# Substitutions in a minibinder against a MarR family regulator

A tryptophan, the only one in this bacterial DNA-binding MarR family transcriptional regulator, marked the target site, alongside a largely nonpolar helical surface and a cluster of arginines.

Target sequence: MPDDPDLGALLAALFPRLIAMEEPILAAAGLSMWEYTIATELAAAEALSQVELSRRTRRDPTRLGKHLDELESRGLVSRERSADQRQRTVRLTRAGDKAYATAKRRIRAAEDELLAAELSAADVRRLRQLLTRLTRSSGSRKLGGAHPRDR

Starting 66-residue minibinder: MKDFVKRVYKRLKEEDPRAANFFKYVARRFLPSGSRASRRLIIDVGRSLFKFNGIPEEEFERELRA

This is the structural model for those sequences.
């Protein structure tokens, strides 16, 4: 790592550590990284069309459809037509909500443990606050790997 | 190293173009230095992007060995 590295270099260095930490937690929960990403969007919005979900996750619609087929076959999401039957909405089931919430809690705890090796609890809270401000302003990020939970 | 980067980029682009673009950014930024640390970083990022996308680690290791 060069002296005084740019943010891009710092984030690239952190990214592999975060993925390595998250992978076993998601595997134990029976979720792939993309399935967790999809669940995150559904938990935040309650219900989304498949088109909107593709836009929010930036996942190709064909691949998104395959993820949803797999999640639905496991009872983690449901897809229903609206009352007028013109669009399909996707929701987490109760089982999907529970799986997501458990995975999120464990990932957050593991993140806190990873960061505690170098940062105080107050610094961790501040770091999360600052990163949230930086990422909340838009869905149009140039570097798609800035926060592993979003990727 | 250049050939490895091209092969990893191509595989990621098939699966997730954003992941491919991020890997390309990392490679463009760090490959010119030629240092062991920069090569390690490029490899680590590539491996992590394969994992994120559910691409088997064995497939990544084959590209690394090639």
């Amino acid at each position: 790592m060069p002296d005084d590295p740019d943010l891009g270099a710092l984030l690239a260095a952190l990214f592999p550590r975060l993925i390595a930490m998250e992978e076993p937690i998601l595997a134990a929960a029976g979720l792939s990284m993309w399935e967790y990403t999809i669940a995150t969007e559904l938990a935040a919005a309650e219900a989304l069309s498949q088109v909107e979900l593709s836009r929010r996750t930036r996942r190709d619609p064909t691949r998104l459809g395959k993820h949803l087929d797999e999640l639905e076959s496991r009872g983690l999401v449901s897809r229903e037509r609206s009352a007028d039957q013109r669009q399909r909405t996707v929701r987490l089931t109760r089982a999907g909500d529970k799986a997501y919430a458990t995975a999120k809690r464990r990932i957050r705890a593991a993140e806190d443990e990873l960061l505690a090796a170098e940062l105080s609890a107050a610094d961790v809270r501040r770091l999360r606050q600052l990163l949230t401000r930086l990422t909340r302003s838009s869905g149009s990020r140039k570097l798609g790997g800035a926060h592993p939970r979003d990727r | 190293m250049k050939d490895f980067v091209k092969r990893v980029y191509k595989r990621l682009k098939e699966e997730d173009p954003r992941a491919a673009n991020f890997f390309k950014y990392v490679a463009r930024r760090f490959l010119p230095s030629g240092s062991r640390a920069s090569r390690r970083l490029i490899i680590d990022v590539g491996r992590s992007l394969f994992k994120f996308n559910g691409i088997p680690e064995e497939e990544f290791e084959r590209e690394l060995r090639a």

All structures and changes in binding were computed predictions, and none was checked by experiment. Each variant was built on the running best and compared with it. Residues are the binder's unless assigned to the target.

## p.Val26Asn + p.Val45Met

Val26 in helix 2 grazed target Ala12, and Val45 in helix 3 rested against target Pro16. The pair was predicted to impair binding severely and was discarded. No reliable complex emerged. Added polarity or bulk may have been unsuitable, but the two were not separated.

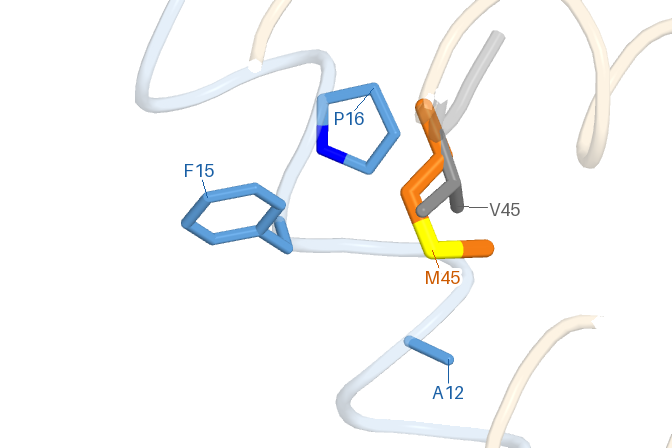
Substitution p.Val45Met (old side chain gray, new orange) with target Ala12, Phe15 and Pro16 (blue). Throughout, dashed lines are the polar contacts of just the one model drawn; some don't hold up in repeat predictions, and the text doesn't count them.

## p.Glu15Tyr + p.Asp16Ile

Glu15 in helix 1 formed salt bridges with target Arg59 and Arg63, while loop residue Asp16 brushed target Trp34 and Arg59. This variant was predicted to bind worse and was dropped. The binder shifted, and Tyr15 lay against target Arg63 with a hydrogen bond, perhaps a poor exchange for the salt bridges.

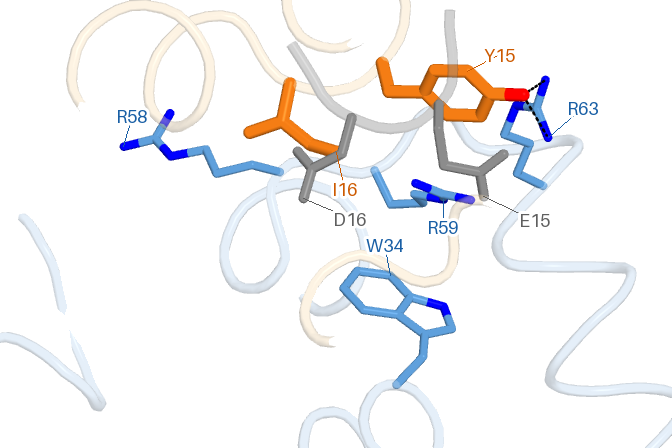
Substitutions p.Glu15Tyr + p.Asp16Ile with target Trp34, Arg58, Arg59 and Arg63.

## p.Arg18Gln

Arg18 in helix 2 hydrogen-bonded to the backbone of target Thr57 but sat near the like charges of target Arg58 and Arg151. Glutamine was predicted to improve binding and entered the running best. Gln18 stayed against target Arg58 and hydrogen-bonded to it, probably replacing repulsion with a favorable polar contact.

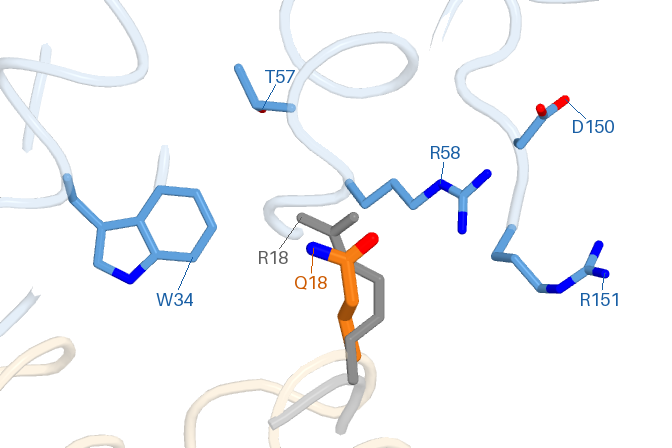
Substitution p.Arg18Gln with target Thr57, Arg58 and Arg151.

## p.Glu15Tyr

Glu15, paired with target Arg59 and Arg63, was now replaced alone. Tyrosine was predicted to weaken binding greatly and was rejected. The binder could not be placed reliably, plausibly because a neutral ring could not balance the arginines' charge.

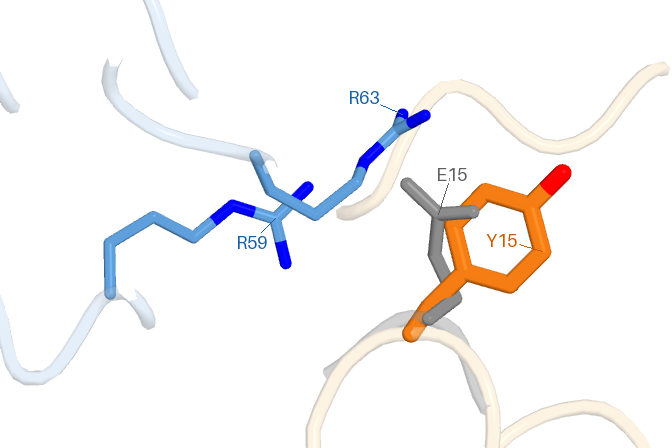
Substitution p.Glu15Tyr with target Arg59 and Arg63.

## p.Asp44Leu

Asp44 in helix 3 lay against target Pro16. Leucine was predicted to be very harmful and was not kept. It touched the same proline, so the contacts did not explain the result.

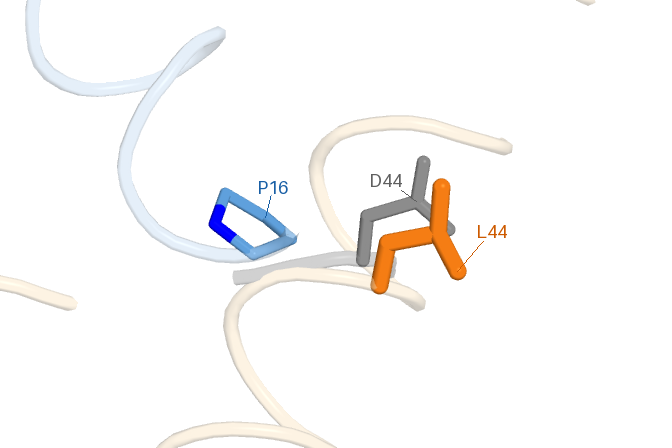
Substitution p.Asp44Leu with target Pro16.

## p.Leu41Trp

Leu41 in helix 3 covered target Ala12 and Ala13. The tryptophan variant was predicted to bind far worse and was set aside. Trp41 contacted target Met1 and Pro2 instead, suggesting that its large ring did not fit over the alanines.

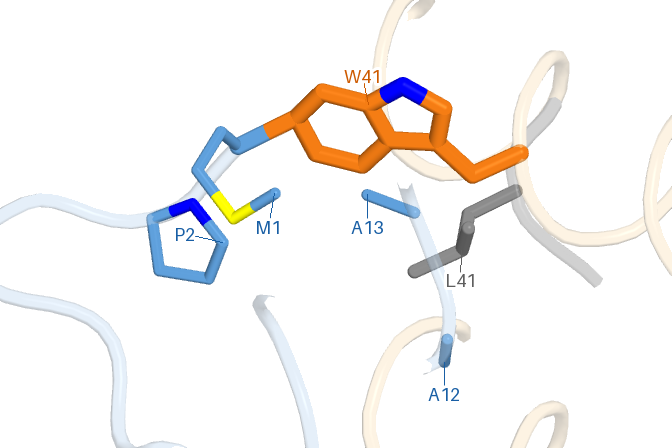
Substitution p.Leu41Trp with target Met1, Pro2, Ala12 and Ala13.

## p.Glu15Trp + p.Tyr25His + p.Asn53Met

Glu15 bridged target Arg59 and Arg63, Tyr25 in helix 2 touched target Gly8, and Asn53 in helix 3 hydrogen-bonded to target Trp34. Together the substitutions were predicted to impair binding and were dropped. In a shifted complex, Trp15 met target Arg63, Met53 met target Arg59, and His25 had no stable partner. The lost polar interactions may have contributed.

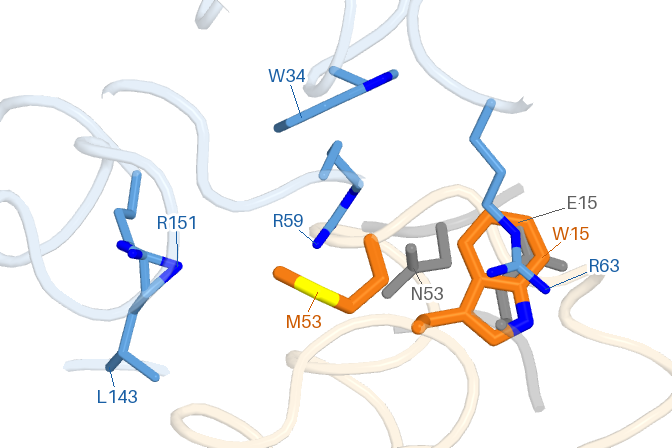
Substitutions p.Glu15Trp + p.Asn53Met with target Trp34, Arg59 and Arg63.

## p.Arg29Asn

Arg29 in helix 2 formed a salt bridge with target Asp6. Asparagine was predicted to be harmless but no better, leaving the running best unchanged. Asn29 scarcely reached the aspartate, which suggested that the arginine's bridge contributed little.

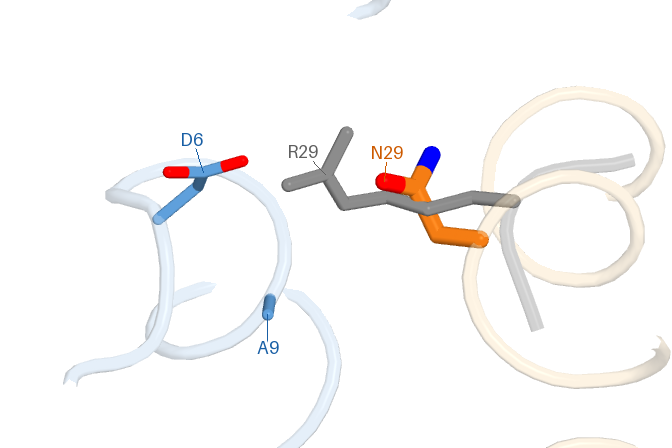
Substitution p.Arg29Asn with target Asp6 and Ala9.

## p.Glu14Pro + p.Ser48Leu + p.Phe52Trp

Glu14 in helix 1 made a backbone hydrogen bond to target Arg63. In helix 3, Ser48 nestled among target Phe15, Pro16 and Ile19, and Phe52 against target Ile19, Met33 and Trp34. The combination was predicted to weaken binding sharply and was rejected. No dependable arrangement was found. Proline may have distorted the helix, or the larger side chains may have crowded the interface.

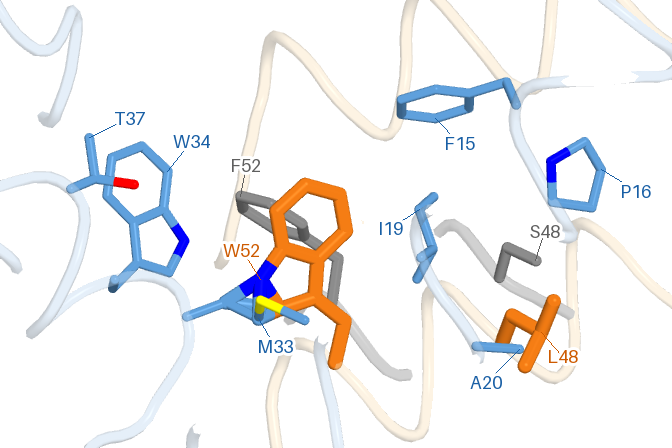
Substitutions p.Ser48Leu + p.Phe52Trp with target Phe15, Pro16, Ile19, Met33 and Trp34.

## p.Glu15Asp

Glu15 reached target Arg59 and Arg63 with its carboxylate. Aspartate, one methylene shorter, was predicted to impair binding and was not retained. Asp15 made backbone hydrogen bonds to both arginines but no salt bridges, implying that reach mattered as well as charge.

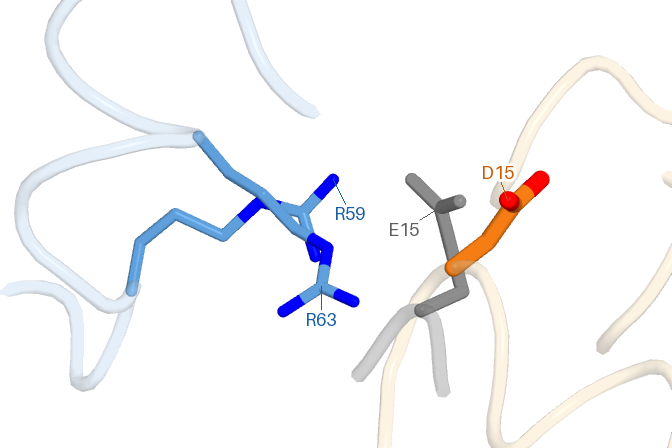
Substitution p.Glu15Asp with target Arg59 and Arg63.

## p.Glu14Asp + p.Leu41Ala + p.Phe52Tyr

The Glu14 backbone bonded to target Arg63, Leu41 covered target Ala12 and Ala13, and Phe52 contacted target Ile19, Met33 and Trp34. This variant was predicted to bind much worse and was discarded. It yielded no trustworthy complex. Reduced packing at position 41 or a hydroxyl in nonpolar surroundings at position 52 could have been responsible.

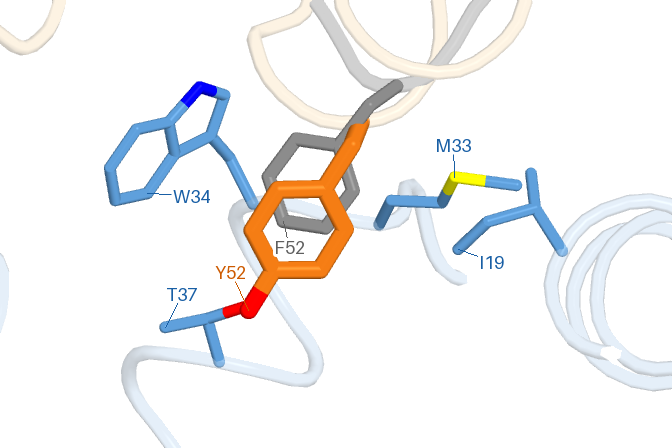
Substitution p.Phe52Tyr with target Ile19, Met33, Trp34 and Thr37.

## p.Asn53Leu

Asn53 hydrogen-bonded to target Trp34. Leucine, similar in size but nonpolar, was predicted to be very harmful and was dropped. Leu53 lay against that tryptophan and bonded to it through the backbone, but Phe52 lost contact with it, and Glu15 lost its backbone bond to target Arg59. The amide may therefore have helped align neighboring contacts.

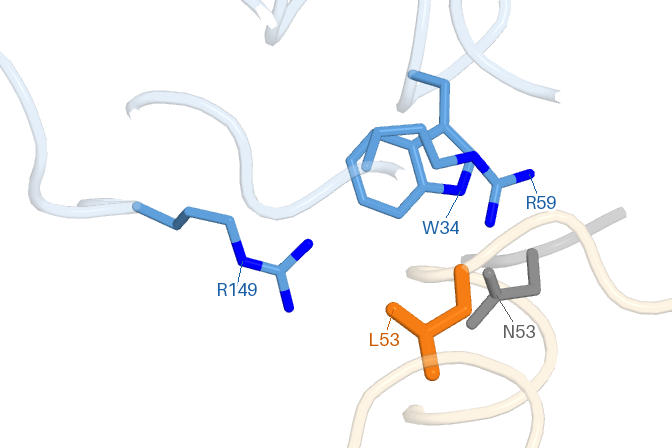
Substitution p.Asn53Leu with target Trp34, Arg59 and Arg149.

## p.Arg29Lys + p.Arg40Gln

Arg29 paired with target Asp6, whereas Arg40 in helix 3 had no lasting target contact. The two substitutions were predicted to strengthen binding and were carried forward. Lys29 kept the salt bridge and Gln40 remained unengaged, so the contacts revealed neither the cause nor which substitution mattered.

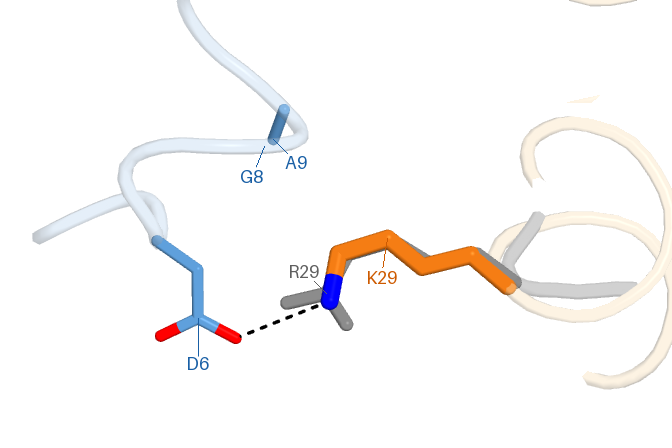
Substitution p.Arg29Lys with target Asp6, Gly8 and Ala9.

## p.Asp16Lys + p.Ala19Ser + p.Phe30Tyr

Asp16 skimmed target Trp34 and Arg59. In helix 2, Ala19 had no regular partner and Phe30 touched target Ala9. The set was predicted to impair binding greatly and was rejected. No bound position was well defined. Lysine near the target's arginines may have been repelled, although it was not tested alone.

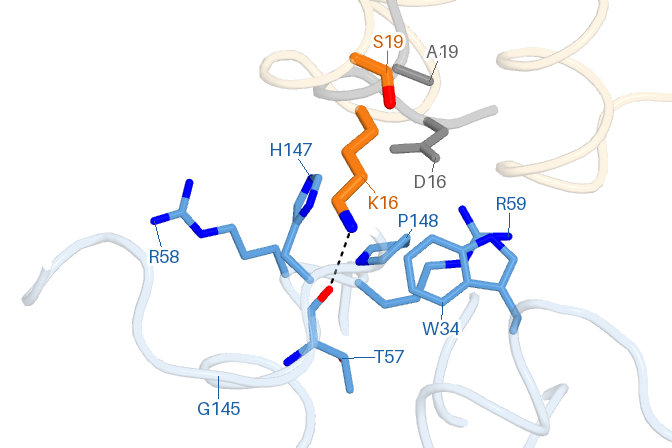
Substitutions p.Asp16Lys + p.Ala19Ser with target Trp34, Thr57, Arg58 and Arg59.

## p.Ser48Ala + p.Gly54Asp

Ser48 contacted target Phe15, Pro16 and Ile19, while loop residue Gly54 made no consistent contact. The pair was predicted to leave binding about the same and was not adopted. Ala48 kept serine's contacts, suggesting that the hydroxyl was dispensable. Asp54 grazed target Ser32, and Lys51 gained a salt bridge with target Glu23.

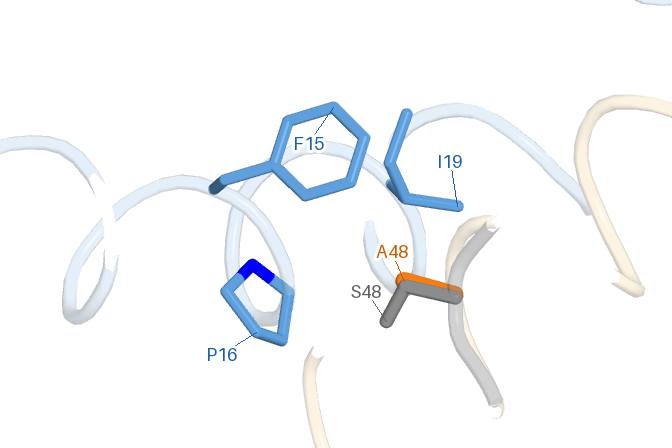
Substitution p.Ser48Ala with target Phe15, Pro16 and Ile19.

## p.Asp16Pro + p.Gln18His + p.Ala19Tyr

Asp16 lightly touched target Trp34 and Arg59, Gln18 lay against target Arg58 and Gly144, and Ala19 lacked a steady partner. The variant was predicted to bind far worse and was abandoned. Pro16 pressed against target Trp34, Arg58 and Arg59, His18 stayed on target Arg58, and Tyr19 brushed target Trp34. Glu15, however, lost its backbone bond to target Arg59 and its packing with target Arg63, possibly because proline reshaped the adjoining loop.

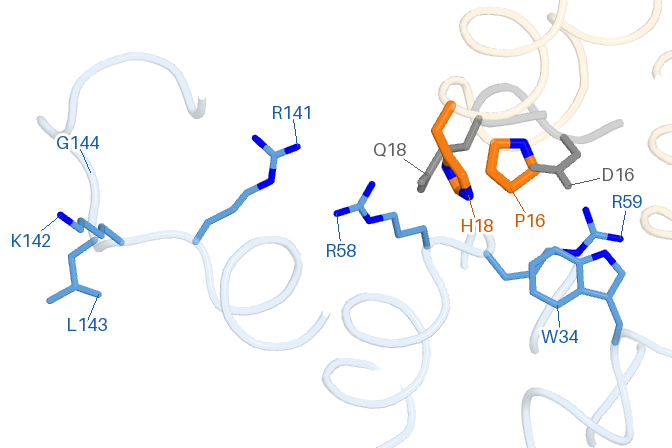
Substitutions p.Asp16Pro + p.Gln18His with target Trp34, Arg58, Arg59 and Gly144.

## p.Asp3Gly + p.Ser48Ala + p.Glu63Leu

Asp3 in helix 1 and Glu63 in helix 4 had no persistent target contacts, and Ser48 sat among target Phe15, Pro16 and Ile19. The combination was predicted to be helpful and became the running best. Ala48 kept the same neighbors, while Gly3 and Leu63 gained none, leaving the improvement unexplained. Alanine had also appeared in a neutral variant and could not be credited alone.

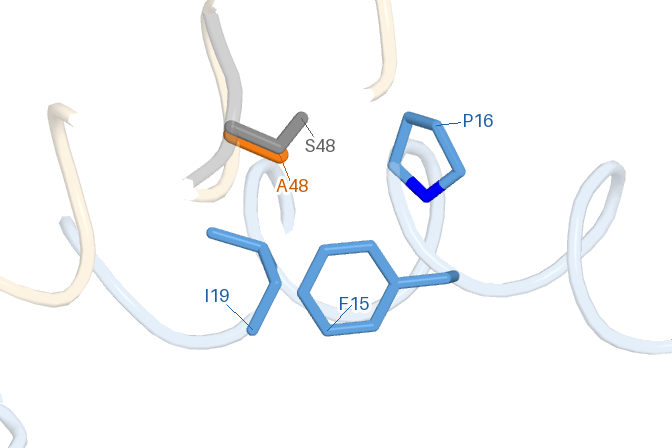
Substitution p.Ser48Ala with target Phe15, Pro16 and Ile19.

## p.Glu14Trp

Glu14 hydrogen-bonded through its backbone to target Arg63. Tryptophan was predicted to be harmless, without clear benefit, and was not kept. Although Glu15 no longer packed against that arginine, Trp14 preserved the bond, presumably because it required no particular side chain.

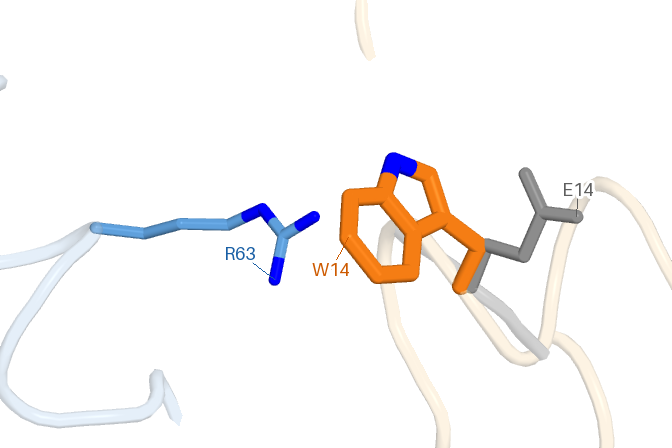
Substitution p.Glu14Trp with target Arg63.

## p.Asp16Phe + p.Val26Phe + p.Phe30Trp

Asp16 now formed a salt bridge with target Arg141, Val26 grazed target Ala12, and Phe30 contacted target Pro2 and Ala9. The three larger side chains were predicted to weaken binding severely and were rejected. No credible complex was obtained, perhaps owing to crowding or the lost charge pair.

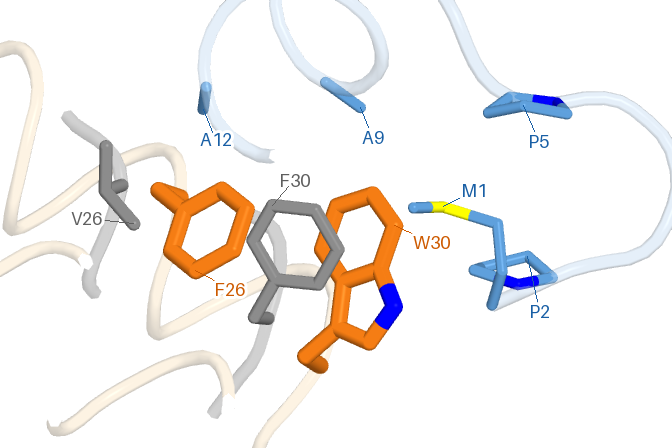
Substitutions p.Val26Phe + p.Phe30Trp with target Pro2, Ala9 and Ala12.

## p.Asp3Gly + p.Arg18Gln + p.Arg29Lys + p.Arg40Gln + p.Ser48Ala + p.Glu63Leu

The overall best design carried these six substitutions. It was predicted to bind far better than the starting design, with a confidently modelled interface.

Final sequence: MKGFVKRVYKRLKEEDPQAANFFKYVARKFLPSGSRASRQLIIDVGRALFKFNGIPEEEFERLLRA

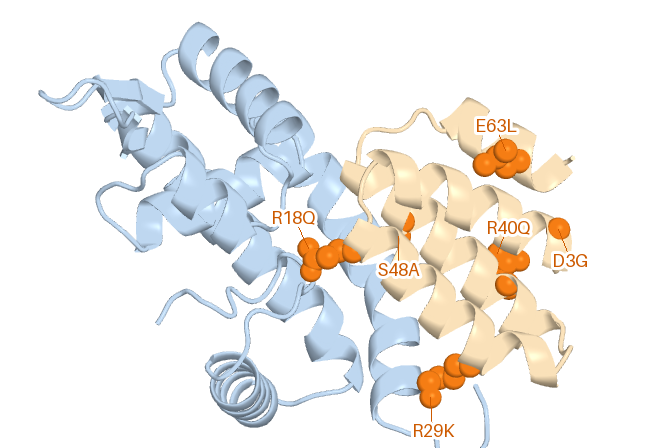
The final complex, with the target pale blue, the binder pale orange and side chains differing from the start as orange spheres.

At the target's arginine cluster, the predictions favored glutamate at binder position 15, long enough to pair with target Arg59 and Arg63, and neutral, polar glutamine at position 18 beside target Arg58. Around target Trp34, they favored Phe52 for packing and Asn53 for hydrogen bonding.

Phe22, Phe30, Leu41, Val45 and Leu49 covered the target's nonpolar surface from Ala9 to Pro16, together with a small residue, alanine or serine, at position 48. Aspartate was preferred over leucine at position 44. Positions 14 and 29 were more permissive.

The predictions argued against arginine at position 18, a shorter or aromatic residue at 15, tryptophan at 41 and a nonpolar replacement at 53. Less certainly, since the evidence came only from combined substitutions, they also disfavored replacing Asp16 or Val26 and enlarging positions 30, 45, 48 or 52.